Mutations in a nanobody designed against mouse Ribonuclease 3

A proline lies among charged residues in a loop joining a helix to a strand in the target, the double-stranded RNA-binding (DRBM) domain of mouse Ribonuclease 3. All structures and binding effects described here are computed rather than measured, and may be mistaken.

Target sequence: DPKSQLQQCCLTLRTEGKEPDIPLYKTLQTVGPSHARTYTVAVYFKGERIGCGKGPSIQQAEMGAAMDALEKYNF

Starting nanobody: QWQLVESGGGLVQAGGSLRLSCTASGFTFSIYNMGWYRQTAGNEREWVAFIFSNGITGYADSVKGRFTISRDNAKNTVYLQMNSLKPEDTAVYYCAARLDTEPEPSWGQGTPVTVSS

Modelled complex:
């Protein structure tokens, strides 16, 4: 899945001898009633926003953010 | 209270093996990404190995093929199996825990490993 692919790509870009940079996910917005919520999630790498996704759960929004990042940045 | 406790360090001859353990308490271990780092006096902490909550692993080039990271979510424990140890592996080894949503890790207190020639 796209989250796993992004994790592997980020591990190959690590700086030797330092803490590895990993994808970080942040929920930017939550809208709608509790039974029909839409979450907007961004994914960051090295402090830069590299993708964004929306979905009915945080997990689905994260998958969308990861897919967005993979499509944009040719990891 | 949130806590990571390392164990398993000690003195070992070159070519030997050690297994480090890091047991977590006070949080939901299964959602955390876990790592091992090491540090020698006067140097920055060096990444050694990392395991994501979904089981994906990565290793520093200097330990690849000799060290194995694993996790046991039922025991809230991450392990570092260190084989074919060399004197340059001598360091204090630290366990670290990271969420996908937090930029800073939480650290254990460290366990010293000495590899004699």
């Amino acid at each position: 899945d796209p989250k796993s692919q992004l994790q592997q790509c980020c591990l190959t870009l690590r700086t030797e001898g330092k803490e590895p940079d990993i994808p970080l996910y942040k929920t930017l917005q939550t809208v709608g009633p509790s039974h029909a919520r839409t979450y907007t999630v961004a994914v960051y790498f090295k402090g830069e926003r590299i993708g964004c996704g929306k979905g009915p759960s945080i997990q689905q929004a994260e998958m969308g953010a990861a897919m967005d990042a993979l499509e944009k940045y040719n990891f | 209270q949130w806590q990571l406790v390392e164990s398993g360090g000690g003195l070992v001859q070159a070519g030997g093996s050690l297994r480090l353990s890091c047991t977590a308490s006070g949080f939901t271990f299964s959602i955390y990404n876990m790592g091992w780092y090491r540090q020698t006096a006067g140097n920055e902490r060096e990444w050694v190995a990392f395991i994501f909550s979904n089981g994906i692993t990565g290793y520093a080039d200097s330990v690849k093929g000799r060290f194995t990271i694993s996790r046991d979510n039922a025991k809230n424990t991450v392990y570092l199996q260190m084989n074919s140890l060399k004197p340059e592996d001598t360091a204090v080894y630290y366990c670290a825990a990271r969420l996908d949503t937090e930029p800073e890790p939480s650290w254990g207190q460290g366990t010293p490993v000495t590899v004699s020639s």

Numbering is sequential along each chain and follows no antibody scheme. Mutations are always in the binder, and the best design at each stage is called the working design.

The first mutant has histidine in place of Asn33 in CDR1 and asparagine in place of Gly58 in CDR2. The original contacts are unknown, because the starting nanobody cannot be placed reliably on the target. The double mutation greatly boosts predicted affinity. His33 rests against target Ile22, while Asn58 lies against target Arg14 and Pro20 and hydrogen-bonds to Arg14 and the backbone of Thr15 and Lys18. An amide both donates and accepts hydrogen bonds, which probably suits this loop, although either mutation may contribute. This mutant becomes the working design.

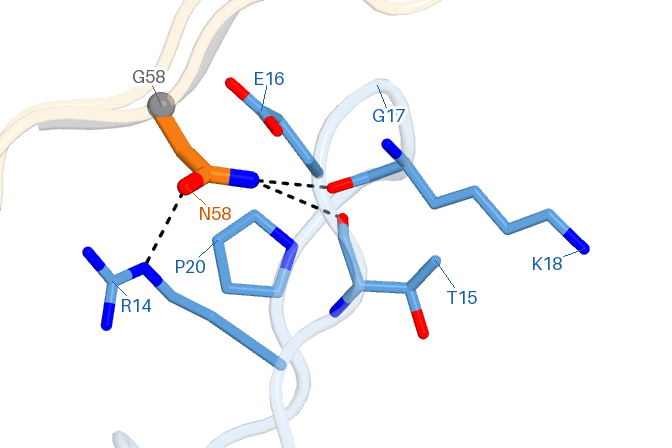
Asparagine (new side chain, orange) in place of Gly58 (old residue, gray), with target Arg14, Thr15, Lys18 and Pro20 (blue). Dashes in these pictures mark polar contacts in a single prediction; some don't hold up in repeat predictions, and the text doesn't count them.

Isoleucine in place of His33 is paired with tyrosine in place of Phe50 in CDR2, where the old rings contact target Ile22 and Pro20, respectively. Within the binding region, these changes are predicted to disfavor binding strongly, and neither is kept. No dependable complex emerges. Losing the polar imidazole or crowding a hydroxyl against the loop could be responsible.

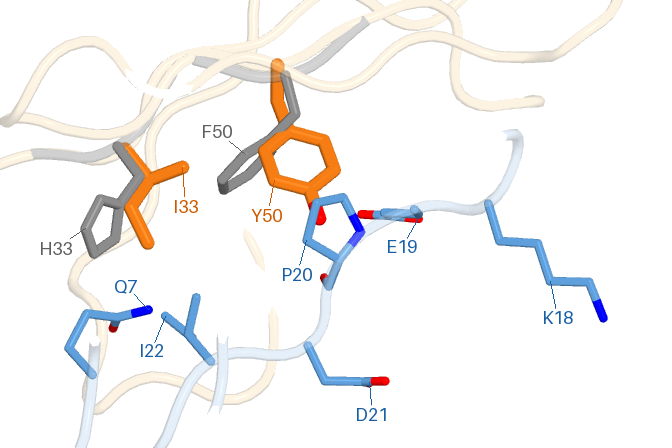
Isoleucine in place of His33 and tyrosine in place of Phe50, with target Pro20 and Ile22.

The next mutant carries methionine in place of Phe50, which contacts target Pro20, and glutamine in place of Asn58, which hydrogen-bonds to the target loop. In the working design, the pair seems inconsequential for predicted binding and is not adopted. Both new side chains reproduce the old contacts, although binder Tyr59 loses its backbone hydrogen bond to target Gly17. A flexible hydrophobic group and a longer amide appear to be adequate substitutes.

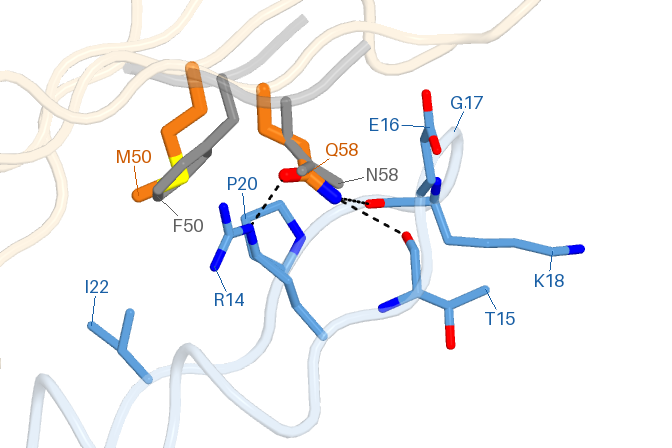
Methionine in place of Phe50 and glutamine in place of Asn58, with target Arg14 and Pro20.

Also in CDR2, threonine in place of Phe52 accompanies glutamate in place of Ile56. Phe52 lies against target Leu11 and Pro20, while Ile56 grazes target Leu11 and Arg14. The binder bearing both is predicted to underperform the working design by a wide margin and is set aside. The new residues only brush the target helix. Binder His33 gains a hydrogen bond to target Gln7, but binder Asn58 and Tyr59 lose theirs to the loop backbone. Polar replacements probably cover the hydrophobic patch poorly.

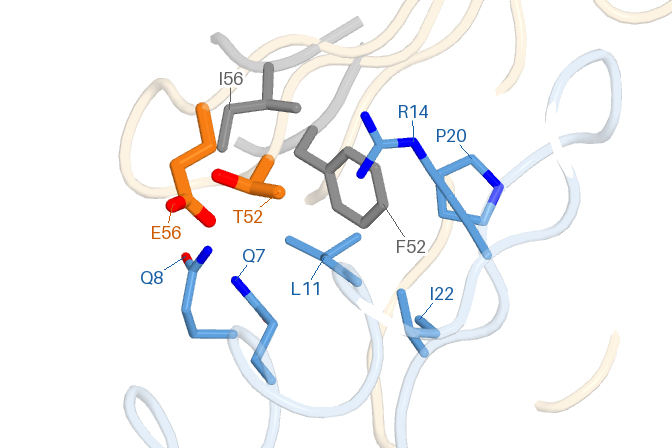
Threonine in place of Phe52 and glutamate in place of Ile56, with target Gln7, Leu11 and Pro20.

Leucine in place of Phe50, beside target Pro20, is combined with tryptophan in place of Tyr59, the CDR2 backbone partner of target Gly17. These mutations compromise predicted affinity and are dropped. Leu50 still meets the proline, but Trp59 only skims the glycine, binder Asn58 loses its hydrogen bonds, and binder Asp61 approaches the like-charged target Glu16. The loop appears to sit less well, through either mutation.

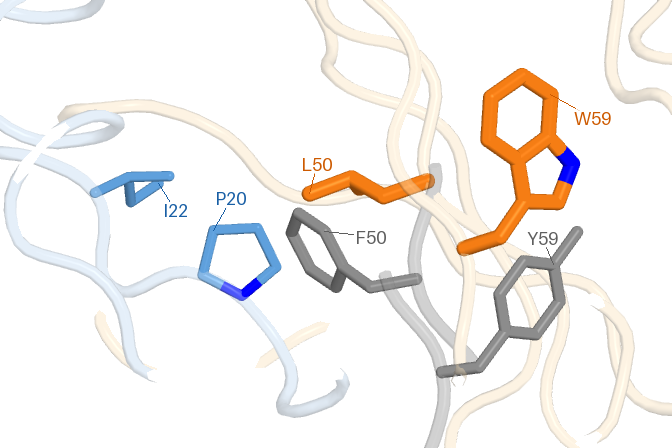
Leucine in place of Phe50 and tryptophan in place of Tyr59, with target Pro20 and Ile22.

Leucine in place of Asn58 removes the amide bonded to the target loop, while isoleucine in place of Pro103 alters a CDR3 residue that grazes target Leu24. Together they strongly disfavor modelled binding, so the working design stands. Leu58 still contacts target Arg14 and Pro20, and Ile103 remains peripheral. Binder Tyr59 loses its backbone bond, and binder His33 leaves target Ile22. The inability of the leucine side chain to hydrogen-bond is the likelier cause.

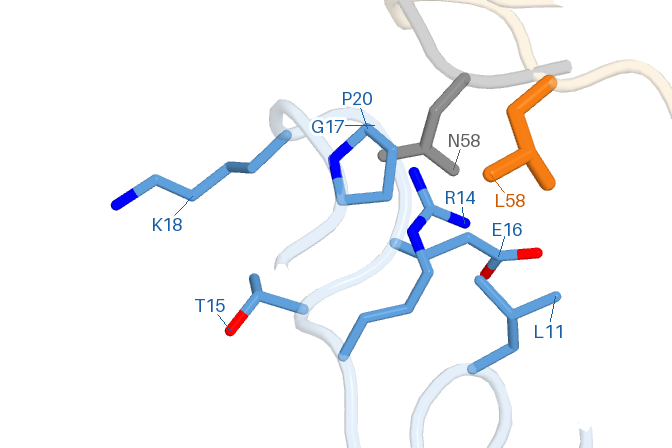
Leucine in place of Asn58, with target Arg14, Thr15, Lys18 and Pro20.

A CDR3 mutant has methionine in place of Leu99, which lightly contacts target Ile22 and Leu24, and tyrosine in place of Thr101, which skims target Tyr25 and Glu62. The combination seems highly unfavorable to predicted binding and is rejected. Its position on the target is uncertain, and the faint original contacts do not explain so large a loss.

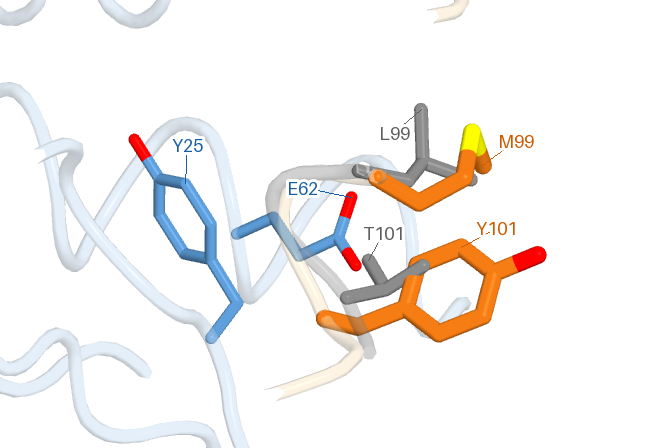
Methionine in place of Leu99 and tyrosine in place of Thr101, with target Tyr25 and Glu62.

Histidine in place of the lightly engaged Leu99 comes next, with serine in place of Asp100. The aspartate forms a salt bridge with target Lys3, and both leans on target Tyr25 and pairs with its backbone. The binder bearing these mutations is predicted to outperform the working design and replaces it. His99 remains marginal, whereas Ser100 keeps the tyrosine contacts and exchanges the salt bridge for a hydrogen bond to the backbone of target Pro23. A small hydroxyl group may suit this strand edge, though its effect is not isolated.

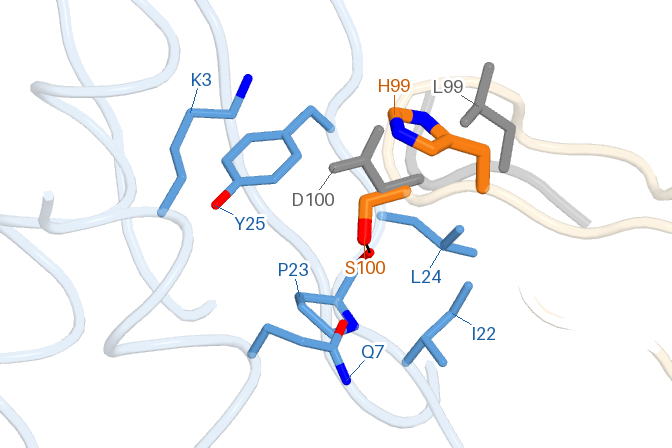
Histidine in place of Leu99 and serine in place of Asp100, with target Lys3, Pro23 and Tyr25.

In CDR2, serine in place of Asn54, which brushes target Gln8 and Leu11, joins aspartate in place of the loop-bonded Asn58. The mutations lower computed affinity and are not retained. Ser54 makes no lasting contact. Asp58 forms a salt bridge with target Arg14, but the bonds to the loop backbone disappear, as does packing between binder Ile56 and target Leu11. A carboxylate cannot donate hydrogen bonds, and charge pairing may not compensate.

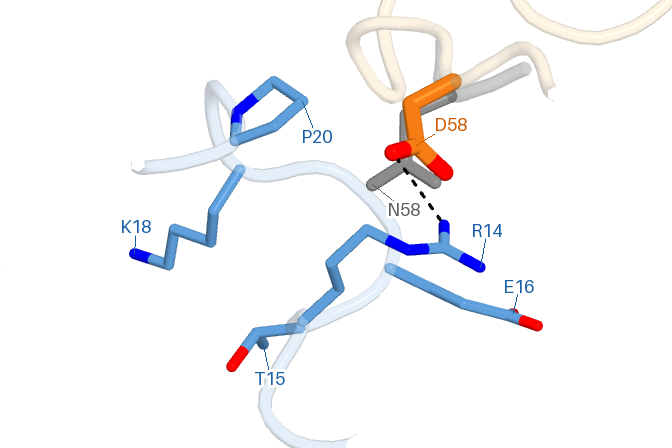
Aspartate in place of Asn58, with target Arg14, Thr15 and Lys18.

Leucine in place of Phe50, against target Pro20, is now tested with aspartate in place of Ser100, which bonds to target Pro23 and Tyr25. These interface changes are expected to disfavor binding and are discarded. Contacts with target Pro20 and Tyr25 persist, but the Pro23 bond is lost, the earlier salt bridge does not return, and binder Asn58 releases target Thr15. Both Leu50 mutants disturb Asn58, suggesting that a branched side chain here seats the loop less well than phenylalanine or methionine.

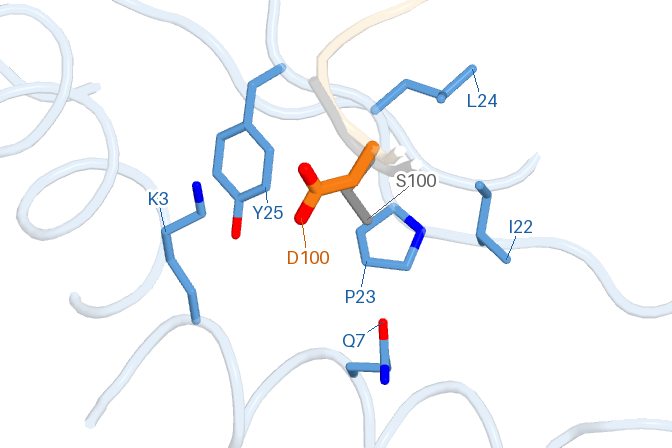
Aspartate in place of Ser100, with target Lys3, Pro23 and Tyr25.

Another mutant has tyrosine in place of His33, the neighbor of target Ile22, and leucine in place of Asn58, the partner of target Arg14 and the loop backbone. Placed in the working design, they seem very unfavorable to computed binding, and neither is carried forward. No reliable arrangement is found. The missing amide is a plausible cause, perhaps compounded by the larger ring.

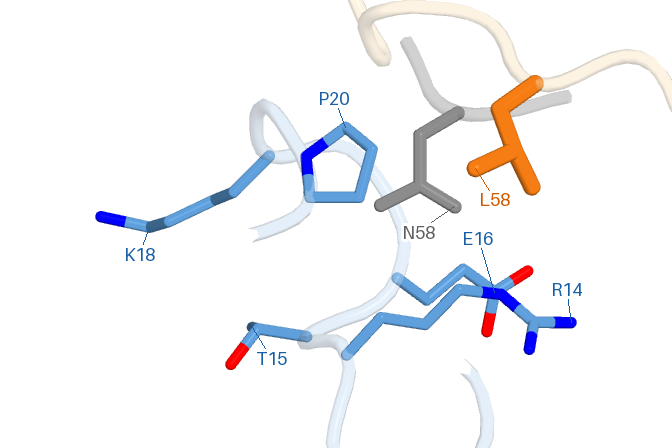
Leucine in place of Asn58, with target Arg14, Thr15, Glu16 and Pro20.

Leucine in place of His33 is then joined by tryptophan in place of Asn54, changing the contact with target Ile22 and a slight one with target Gln8 and Leu11. This binder falls far short of the working design in predicted binding and is abandoned. Its contacts cannot be assigned with confidence. Every replacement of His33 has fared poorly, which suggests a preference for histidine, but each has come with another mutation.

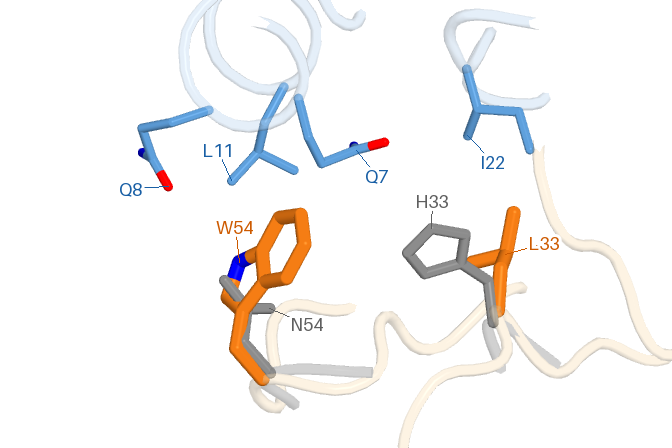
Leucine in place of His33 and tryptophan in place of Asn54, with target Gln8, Leu11 and Ile22.

Tyrosine in place of Phe52, which now contacts target Leu11, Arg14 and Pro20, is paired with isoleucine in place of Pro103, at the fringe of target Leu24. The mutations boost predicted affinity, and both enter the working design. Tyr52 preserves the ring contacts and Ile103 settles against target Lys26, although binder Asn58 parts from target Arg14. Added nonpolar contact along the lysine side chain may help, but the gain cannot be assigned to either mutation alone.

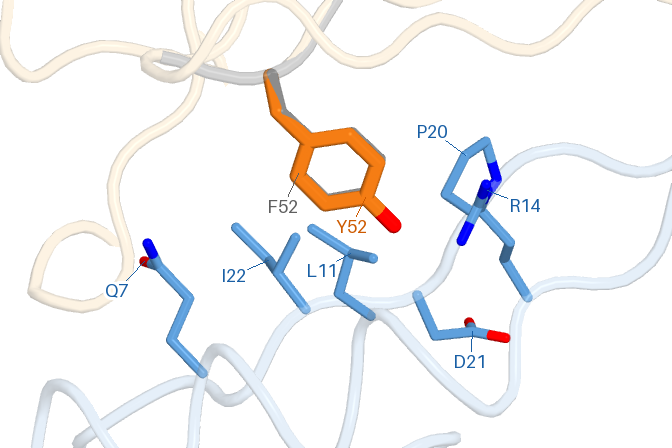
Tyrosine in place of Phe52, with target Leu11, Arg14 and Pro20.

Leucine in place of Asn58, still bonded to the backbone of target Thr15 and Lys18, is combined with arginine in place of Thr101, which grazes target Lys3, Tyr25 and Glu62. The pair is predicted to disfavor binding heavily and is not kept. Arg101 forms a salt bridge with target Glu62 but lies near the positive Lys3. Leu58 contacts target Leu11, Arg14 and Pro20, while binder Tyr52 leaves the latter two and the bonds to the loop backbone vanish. Nonpolar packing apparently cannot replace those bonds.

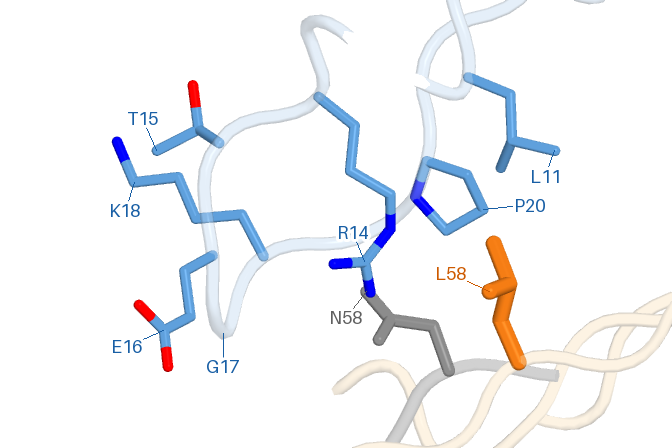
Leucine in place of Asn58, with target Leu11, Arg14 and Pro20.

In CDR3, leucine in place of Arg98 accompanies phenylalanine in place of Ser100. Arg98 forms a salt bridge with target Glu19 and rests on Ile22, while Ser100 bonds to target Pro23 and Tyr25. The changes appear strongly unfavorable to modelled binding, leaving the working design unchanged. There is no trustworthy complex to inspect, but losing both the complementary charge and the small hydroxyl group is a reasonable explanation.

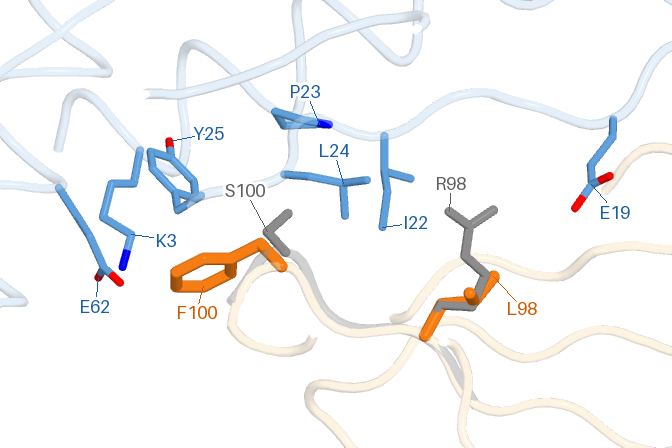
Leucine in place of Arg98 and phenylalanine in place of Ser100, with target Glu19, Pro23 and Tyr25.

Leucine in place of the loop-bonded Asn58 is also tested with proline in place of Ile103, which lies against target Lys26. The resulting binder is predicted to underperform the working design greatly and is set aside. Leu58 contacts target Arg14 and Pro20, Pro103 scarcely reaches target Leu24, and hydrogen bonds to target Thr15, Gly17, Lys18 and Pro23 are lost. Leu58 fares badly with either residue at binder position 103, again implicating the missing amide.

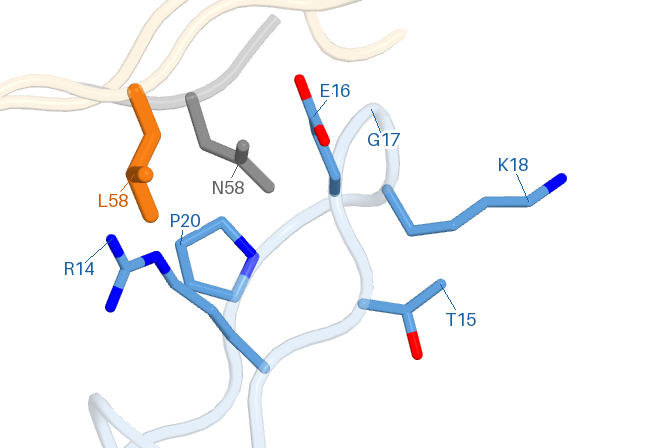
Leucine in place of Asn58, with target Arg14, Gly17, Lys18 and Pro20.

Isoleucine in place of Tyr52, whose ring meets target Leu11, Arg14 and Pro20, comes with histidine in place of Asn58, the partner of target Thr15 and Lys18. The double mutation severely compromises predicted affinity and is rejected. The binder has no well-defined placement. Isoleucine may cover less surface than a ring, and imidazole may not reproduce the bonding geometry of an amide.

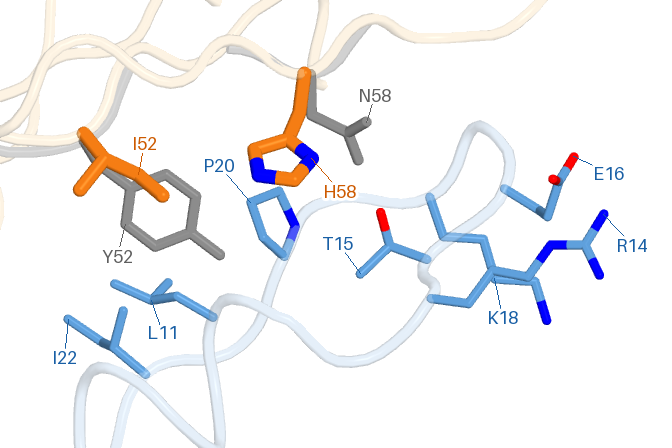
Isoleucine in place of Tyr52 and histidine in place of Asn58, with target Leu11, Arg14 and Pro20.

The best design overall differs from the start by His33, Tyr52, Asn58, His99, Ser100 and Ile103. Its interface is modelled with confidence, and it is predicted to bind far better than the starting nanobody.

Final sequence: QWQLVESGGGLVQAGGSLRLSCTASGFTFSIYHMGWYRQTAGNEREWVAFIYSNGITNYADSVKGRFTISRDNAKNTVYLQMNSLKPEDTAVYYCAARHSTEIEPSWGQGTPVTVSS

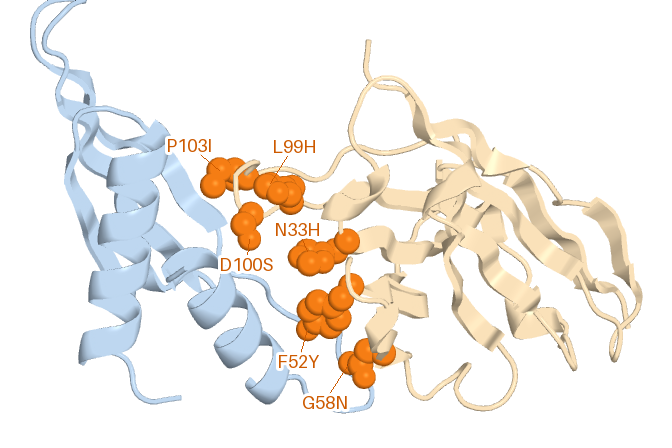
The final complex, with the target pale blue, the binder pale orange and side chains that differ from the start as orange spheres.

The predictions favor a binder that holds the target loop by its backbone and surrounds target Pro20 with rings. Binder position 58 calls for an amide, either asparagine or apparently glutamine, to bond to target Thr15 and Lys18, while the backbone of binder Tyr59 pairs with target Gly17. Binder position 52 favors an aromatic ring over target Leu11 and Pro20, position 50 accepts phenylalanine or methionine, and position 33 favors histidine between target Gln7 and Ile22. In the unmutated binder framework, Trp47 lies along the loop, Tyr37 hydrogen-bonds to target Glu19, and Lys64 pairs with target Glu16.

In CDR3, the favored arrangement has Arg98 opposite target Glu19, a small Ser100 beside target Pro23 and Tyr25, and Ile103 against target Lys26. The predictions discourage leucine, aspartate or histidine at binder position 58, leucine at 50, loss of the ring at 52, hydrophobic replacements at 98 and 100, and salt bridges gained at the expense of bonds to the target backbone. Because all mutations are made in pairs, each single-position preference remains an inference.